The target is the DUF3263 domain-containing protein from Rhodococcus.

Target sequence: MMNDSIIEDARILEYARRWLPYGGGNSGDLLVEFGMTPACYVARLGKILDGLAARHLEPHVRTQLREFVTNHAHRAR

Starting nanobody, numbered sequentially along the chain: EVQLVESGGGLVQPGGSLRLSCAASGFTISDYIMAWYRQAPGKGRELVAGIVSEDNTFYADSVKGRFTISRDNAKNTLYLQMNSLRPEDTAVYYCAAFGLPGGRSSRNKQYWGQGTLVTVSS

In silico complex, binder last:
């Protein structure tokens, strides 16, 4: 079984793109789909945006996702 | 019942082109992340290109600008157009499928083809 971090990054990125217009995602989905807490998800998404899986994202989508990451990291108390 | 069948591999001279095909059965490719991997002798299997949708593709740096991944959802077939081939592209190329989030497949499900050999040599 191949466990490729690039593919998992692509899966996470697609989830983020899909749910960004609806406020992001929810903790239940993140745990079931990715085994992650919301904090881990936000941190991982930030790294993904700088990596291979996001290299060809439309600039507008990338900017919206970066703002999401920044807003959630900034608001973490 | 799931099957991925690659075709189009062969011997080609440096600078040449090949188009690989991967016919899928038993599942709908648009529900999956489809990818091409390759494995050169004595090396690990490495990602070449992946496609989530027509607007979301990604490539290894070593093939960027030379290879194009695409799919035809009506034919349930994945493609890799390989241009400007180099001897270092010599490898067995594999078609693979990985579950999309929110789909019916689990995140641990993956399917692999048998591979097709590409040899780039003068």
């Amino acid at each position: 079984m191949m466990n490729d971090s690039i593919i998992e990054d692509a899966r996470i990125l697609e989830y983020a793109r899909r749910w960004l217009p609806y406020g992001g995602g929810n903790s239940g989905d993140l745990l079931v789909e990715f085994g992650m807490t919301p904090a881990c998800y936000v941190a991982r998404l930030g790294k993904i945006l700088d990596g291979l899986a996001a290299r060809h994202l439309e600039p507008h989508v990338r900017t919206q996702l970066r703002e999401f990451v920044t807003n959630h990291a900034h608001r973490a108390r | 019942e799931v099957q991925l069948v690659e075709s189009g591999g062969g011997l080609v001279q440096p600078g040449g082109s090949l188009r690989l095909s991967c016919a899928a059965s038993g599942f709908t490719i648009s529900d999956y992340i489809m990818a091409w991997y390759r494995q050169a002798p004595g090396k690990g299997r490495e990602l070449v290109a992946g496609i989530v949708s027509e607007d979301n593709t990604f490539y290894a740096d070593s093939v960027k600008g030379r290879f194009t991944i695409s799919r035809d959802n009506a034919k349930n077939t994945l493609y890799l157009q390989m241009n400007s081939l180099r001897p270092e592209d010599t490898a067995v190329y594999y078609c693979a499928a990985f579950g999309l989030p929110g789909g019916r497949s689990s995140r641990n499900k993956q399917y692999w083809g048998q591979g097709t050999l590409v040899t780039v040599s003068s």

All structures and binding effects described here are computed predictions, and none has been measured.

## Variant 1: T57F+G99L

The binder mutations T57F+G99L are predicted to stabilize the complex, and this variant becomes the best design so far. In CDR2, T57 only grazes target H56, whereas the larger phenylalanine rests against it. In CDR3, position 99 keeps its hydrogen bond to target R11, which uses the binder's backbone and needs no particular side chain. The new packing is a plausible source of the gain, but the two mutations are not tested separately here.

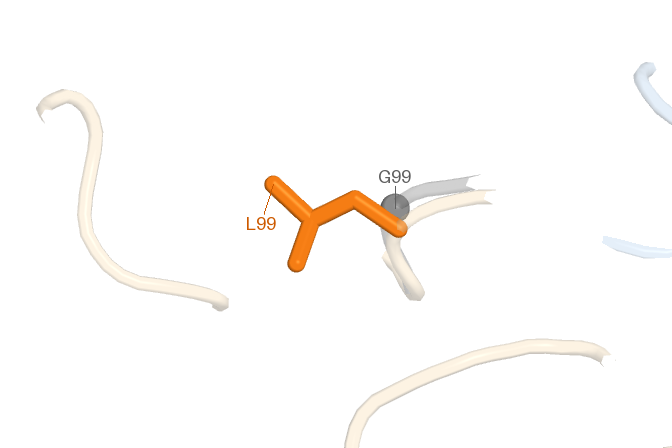
G99L, with the old side chain in gray and the new one in orange; target residues, blue in close-ups, are too distant to appear here. In every panel, a dashed line is a polar contact in that particular model; the text goes by what most predictions agree on, which may be fewer bonds.

## Variant 2: V52R+G102Y

The calculation disfavors V52R+G102Y, so neither mutation is kept. V52 in CDR2 lies against target E14, while arginine instead contacts target G35 and hydrogen-bonds to its backbone. In CDR3, the backbone hydrogen bond from G102 to target E33 disappears, and tyrosine only brushes target D4. The binder adopts a different pose, which suggests that the original arrangement cannot accommodate one or both larger side chains.

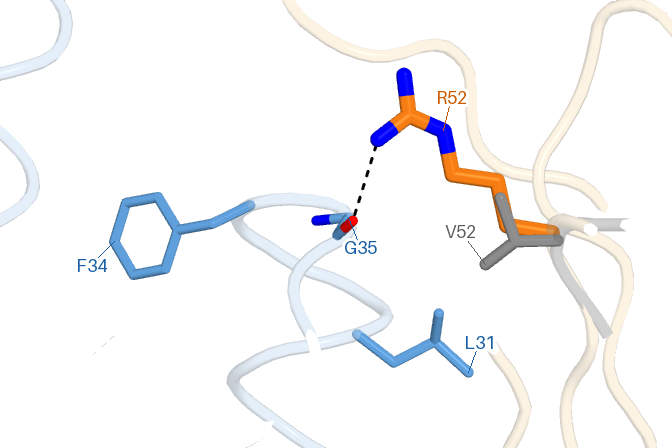
V52R near target L31, F34 and G35, with the old binder superimposed on the new pose.

## Variant 3: F57T+Q110K

F57T+Q110K is predicted to impair binding severely and is discarded. Returning to threonine gives up the packing against target H56, and the binder's F58 loses contact with target A53. In CDR3, lysine replaces a faint contact between Q110 and target M2 with a salt bridge to target D4. Pairing opposite charges looks attractive, but it is not enough to rescue this variant.

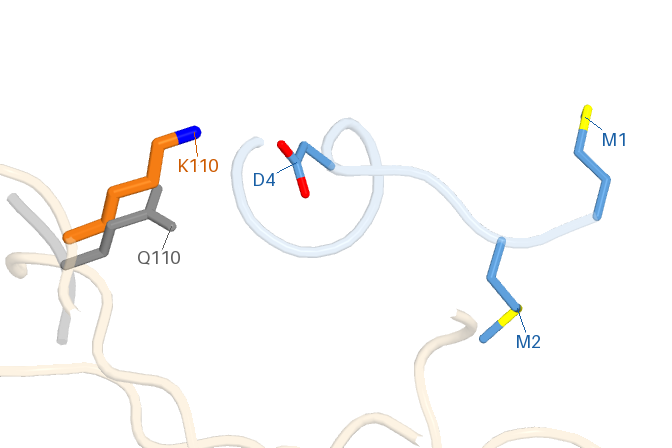
Q110K beside target M1, M2 and D4.

## Variant 4: Q110K

On its own, Q110K is predicted to destabilize the complex, so glutamine stays. Its light touch on target M2 is lost, and this time lysine finds no lasting partner, so the salt bridge in variant 3 appears unreliable. So small a change in contacts does not fully explain the result. The penalty is milder than with F57T included, which points to a contribution from F57.

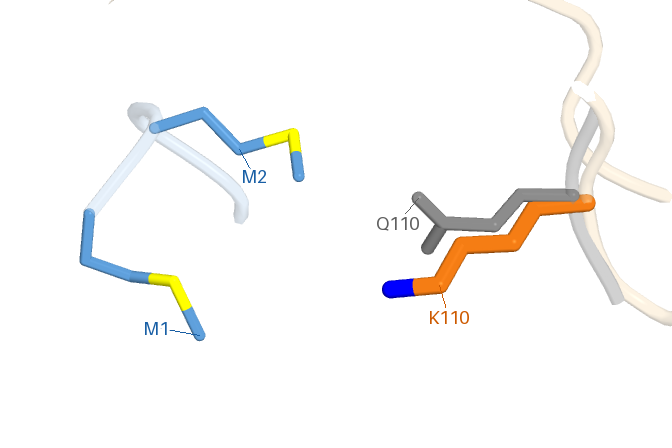
Q110K with target M1 and M2.

## Variant 5: I33Q

The calculation strongly disfavors I33Q, and the best design so far is unchanged. I33 in CDR1 sits against I7, A10 and R11 on a target helix. With glutamine, the binder cannot be placed reliably, so its new contacts are unknown. A likely explanation is that a polar amide is costly to bury against this largely hydrophobic patch.

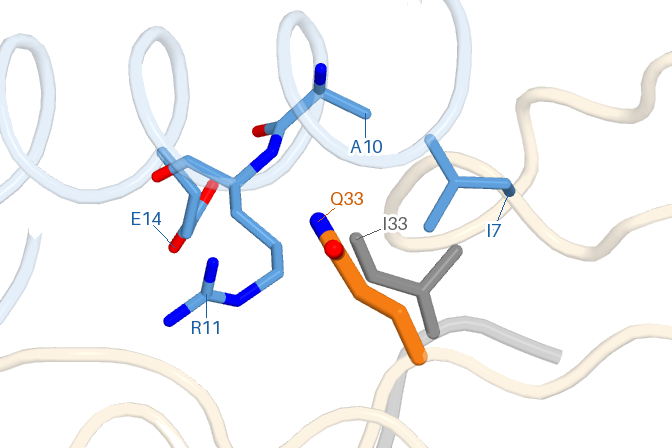
I33Q with target I7, A10, R11 and E14.

## Variant 6: F57L

F57L is predicted to impair binding and is not carried forward. Leucine is still hydrophobic, but it only skims target H56, where phenylalanine makes a steady contact. This single mutation isolates the value of F57: a broad, flat ring probably meets the histidine better than a branched aliphatic chain can.

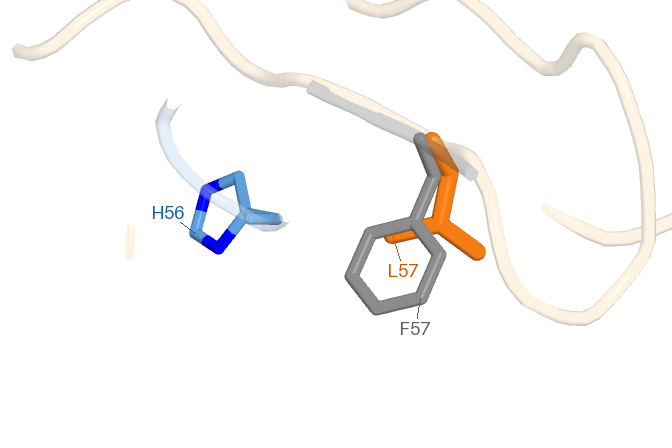
F57L next to target H56.

## Variant 7: F58A

F58A is predicted to destabilize the complex greatly, so F58 is retained. This CDR2 ring covers target I6, I7, A10 and A53, bridging two helical stretches. The alanine variant yields no trustworthy arrangement of the two proteins. A methyl group presumably leaves too much of that nonpolar surface uncovered, which suggests that F58 is an anchor.

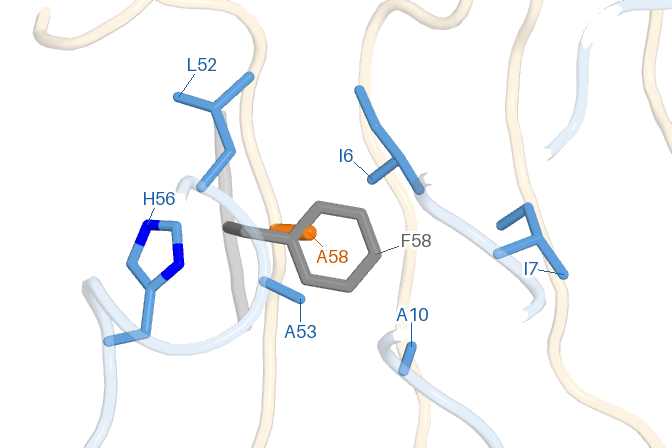
F58A among target I6, I7, A10, L52, A53 and H56.

## Variant 8: I33V+L99W

Together, I33V+L99W are disfavored by the calculation, and both are dropped. The shorter valine still reaches target A10 but no longer I7 or R11. Tryptophan preserves the backbone hydrogen bond from position 99 to target R11, while nearby G102 loses its bond to target E33.

Elsewhere, binder N56 gains a hydrogen bond to target E14 and binder L100 meets target R11, but binder K64 approaches the similarly charged target R55. Either reduced packing at position 33 or a CDR3 disturbed by the bulky tryptophan could account for the penalty.

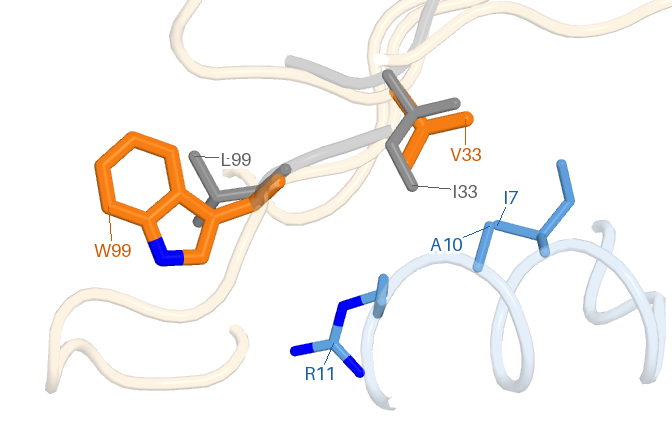
I33V+L99W with target I7, A10 and R11.

## Variant 9: N56T+F57I

N56T+F57I, a pair in CDR2, is predicted to impair binding and is set aside. N56 loosely borders target L13, E14, A53 and L57, and threonine retains only the faint contacts with the last two. Isoleucine at position 57 hardly reaches target H56. That resembles F57L, so losing the ring may be explanation enough, and the effect of N56T remains unresolved.

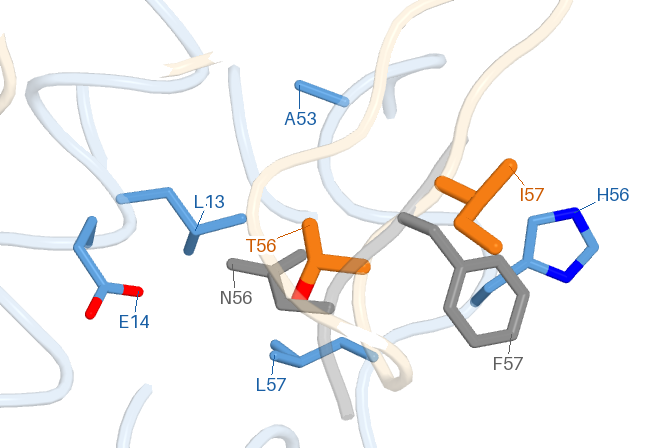
N56T+F57I near target L13, E14, A53, H56 and L57.

## Variant 10: N56I

N56I is predicted to improve binding and joins T57F and G99L in the best design so far. Where asparagine makes only glancing contacts, isoleucine settles against target L13, E14 and L57. A nonpolar side chain plausibly suits the two leucines and the aliphatic part of the glutamate.

Binder D55 also gains packing and a backbone-to-backbone hydrogen bond with target L57. These gains apparently outweigh the loss of contacts from binder L47 to target I6 and from binder F58 to target A53, as well as the salt bridge between binder D61 and target R55.

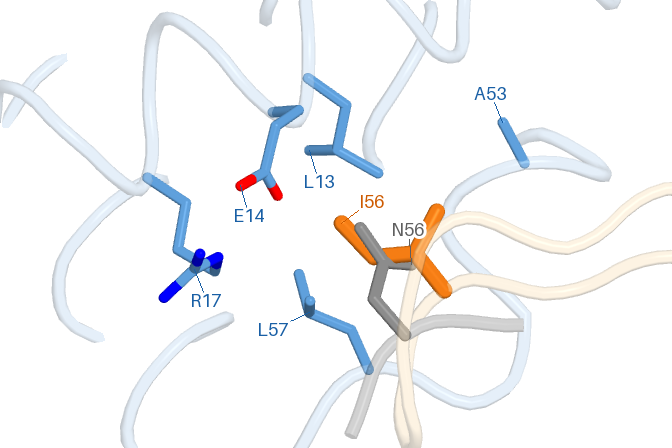
N56I among target L13, E14, R17, A53 and L57.

## Variant 11: S30T+G103R

The calculation favors S30T+G103R, and both mutations are carried forward. Position 30 in CDR1 has no persistent contact with the target as either residue. In CDR3, G103 has none either, but arginine reaches target E14 to form a salt bridge, despite lying near the positive target R18.

Binder D55 adds a hydrogen bond to the backbone of target E58, and the backbone of binder P101 adds one to target R18. The contacts make G103R the likelier contributor, although no variant isolates it.

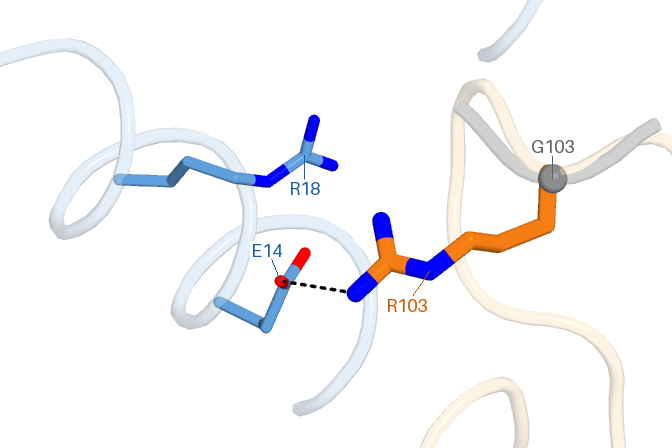
G103R with target E14 and R18.

## Variant 12: I33L

I33L leaves predicted binding essentially unchanged, so isoleucine stays. Leucine contacts target I7 but not A10 or R11. Binder L47 picks up target I7, while binder F58 loses its contacts with target I7 and A10. These losses do not explain a neutral result. Set beside I33Q, it suggests that hydrophobic bulk matters more here than the exact contacts.

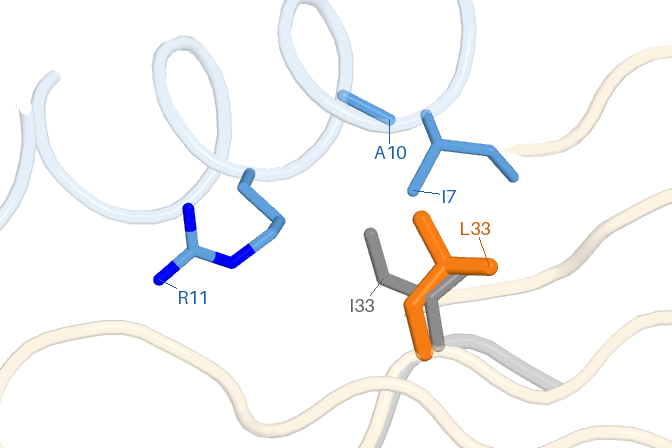
I33L beside target I7, A10 and R11.

## Variant 13: F57L+P101D

F57L+P101D is predicted to destabilize the complex and is rejected. P101 in CDR3 nestles among target R11, Y15, E33 and F34. Aspartate trades that packing and a backbone hydrogen bond to target R18 for a salt bridge with the same arginine, and sits close to the negative target E33.

Leucine at position 57 only grazes target A53 and H56, and binder D55 loses contacts with target L57 and E58. New packing by binder I56, Y59 and L100 does not compensate. Because F57L is disfavored alone, the penalty cannot be assigned to P101D.

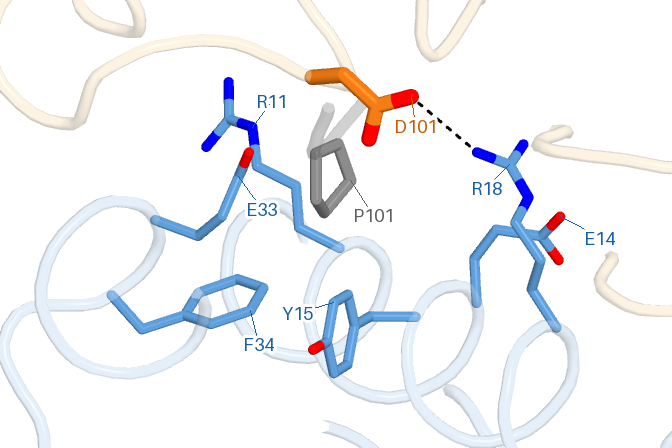
P101D with target R11, E14, Y15, R18, E33 and F34.

## Variant 14: G102Y

Tested alone, G102Y is predicted to impair binding, and glycine is kept. Tyrosine gains contact with target Y15 and D29 but forfeits the backbone hydrogen bond to target E33. Its neighbors suffer too: P101 loses its hydrogen bond to target R18, and R103 its salt bridge to target E14. A new backbone hydrogen bond from binder F57 to target H56 does not offset this. Glycine probably permits a loop shape that supports the lost interactions together.

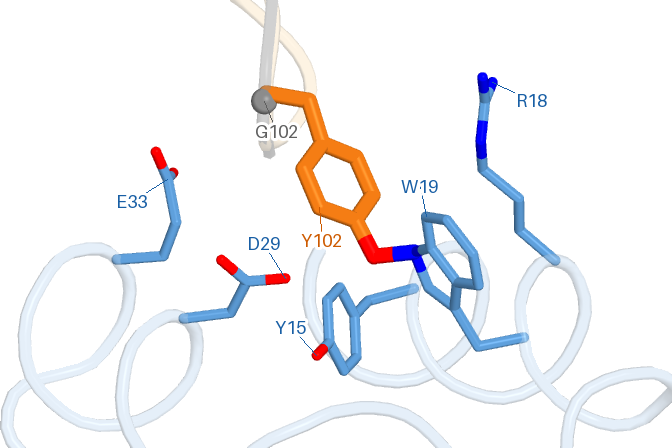
G102Y near target Y15, R18, W19, D29 and E33.

## Variant 15: Y59F

The calculation is about neutral on Y59F, which is not adopted. Either ring at this CDR2 position makes only marginal contact with target L52, so the hydroxyl appears dispensable. Binder F57 gains a backbone hydrogen bond to target H56 without a clear benefit.

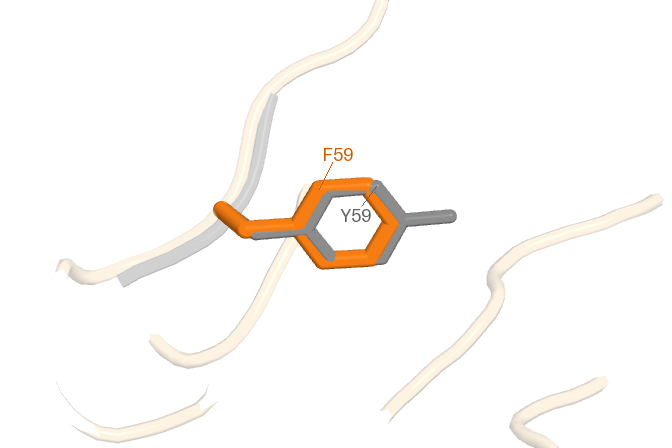
Y59F, with no target residue near enough to be drawn.

## Variant 16: D55I+P101R

With D55I+P101R, predicted binding stays about the same, and neither mutation is kept. Isoleucine leans against target R17, replacing aspartate's salt bridge to that residue and its contacts with target L57 and E58. Arginine gives up proline's packing and hydrogen bond and places a positive charge near target R18.

Binder R103 also loses its salt bridge, I56 shifts from target L57 to E14, F58 shifts from target I7 to A53, and L47 regains target I6. The contacts do not explain why so many losses cost so little.

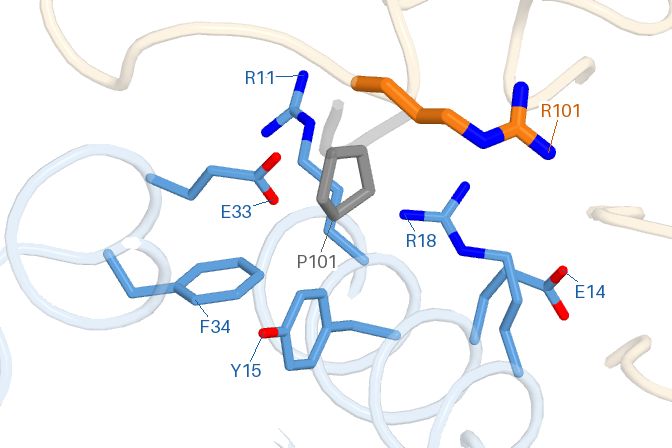
P101R with target R11, E14, Y15, R18, E33 and F34.

## The final design and what the target wants

The best design overall is variant 11, which carries S30T+N56I+T57F+G99L+G103R and is predicted to bind far better than the starting nanobody.

Final sequence: EVQLVESGGGLVQPGGSLRLSCAASGFTITDYIMAWYRQAPGKGRELVAGIVSEDIFFYADSVKGRFTISRDNAKNTLYLQMNSLRPEDTAVYYCAAFLLPGRRSSRNKQYWGQGTLVTVSS

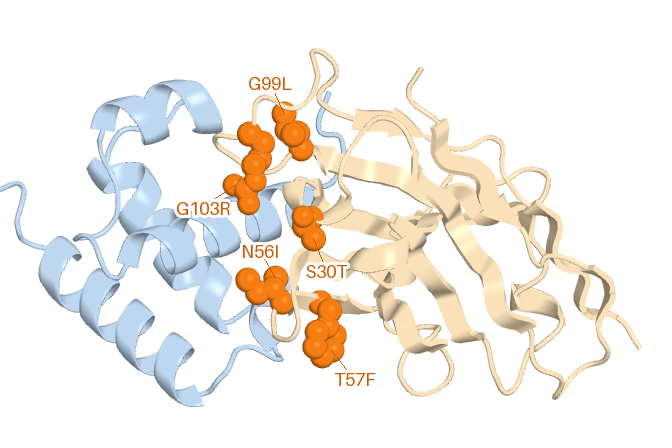
The final complex, with the target in pale blue, the binder in pale orange and the side chains that differ from the start as orange spheres.

The predictions chiefly favor hydrophobic coverage of the target's helical surface and the adjoining loop. Binder position 33 suits isoleucine or leucine near target I7, and position 58 suits phenylalanine over target I6, I7 and A10. Isoleucine is favored at position 56, against target L13 and L57, and an aromatic ring at position 57, against target H56. Single mutations support each of these preferences.

In CDR3, the predictions favor glycine at position 102, with its backbone bonded to target E33. Arginine at position 103, facing target E14, is probably helpful, though it enters only as part of a pair, as do T30 and L99. Binder D55 and P101 look well connected, yet they can be replaced together at little predicted cost.

The changes to avoid are glutamine at position 33, loss of the ring at 57 or 58, bulky tyrosine at 102 and lysine at 110. A new salt bridge is no guarantee of a predicted gain, especially when it comes alongside a loss of packing.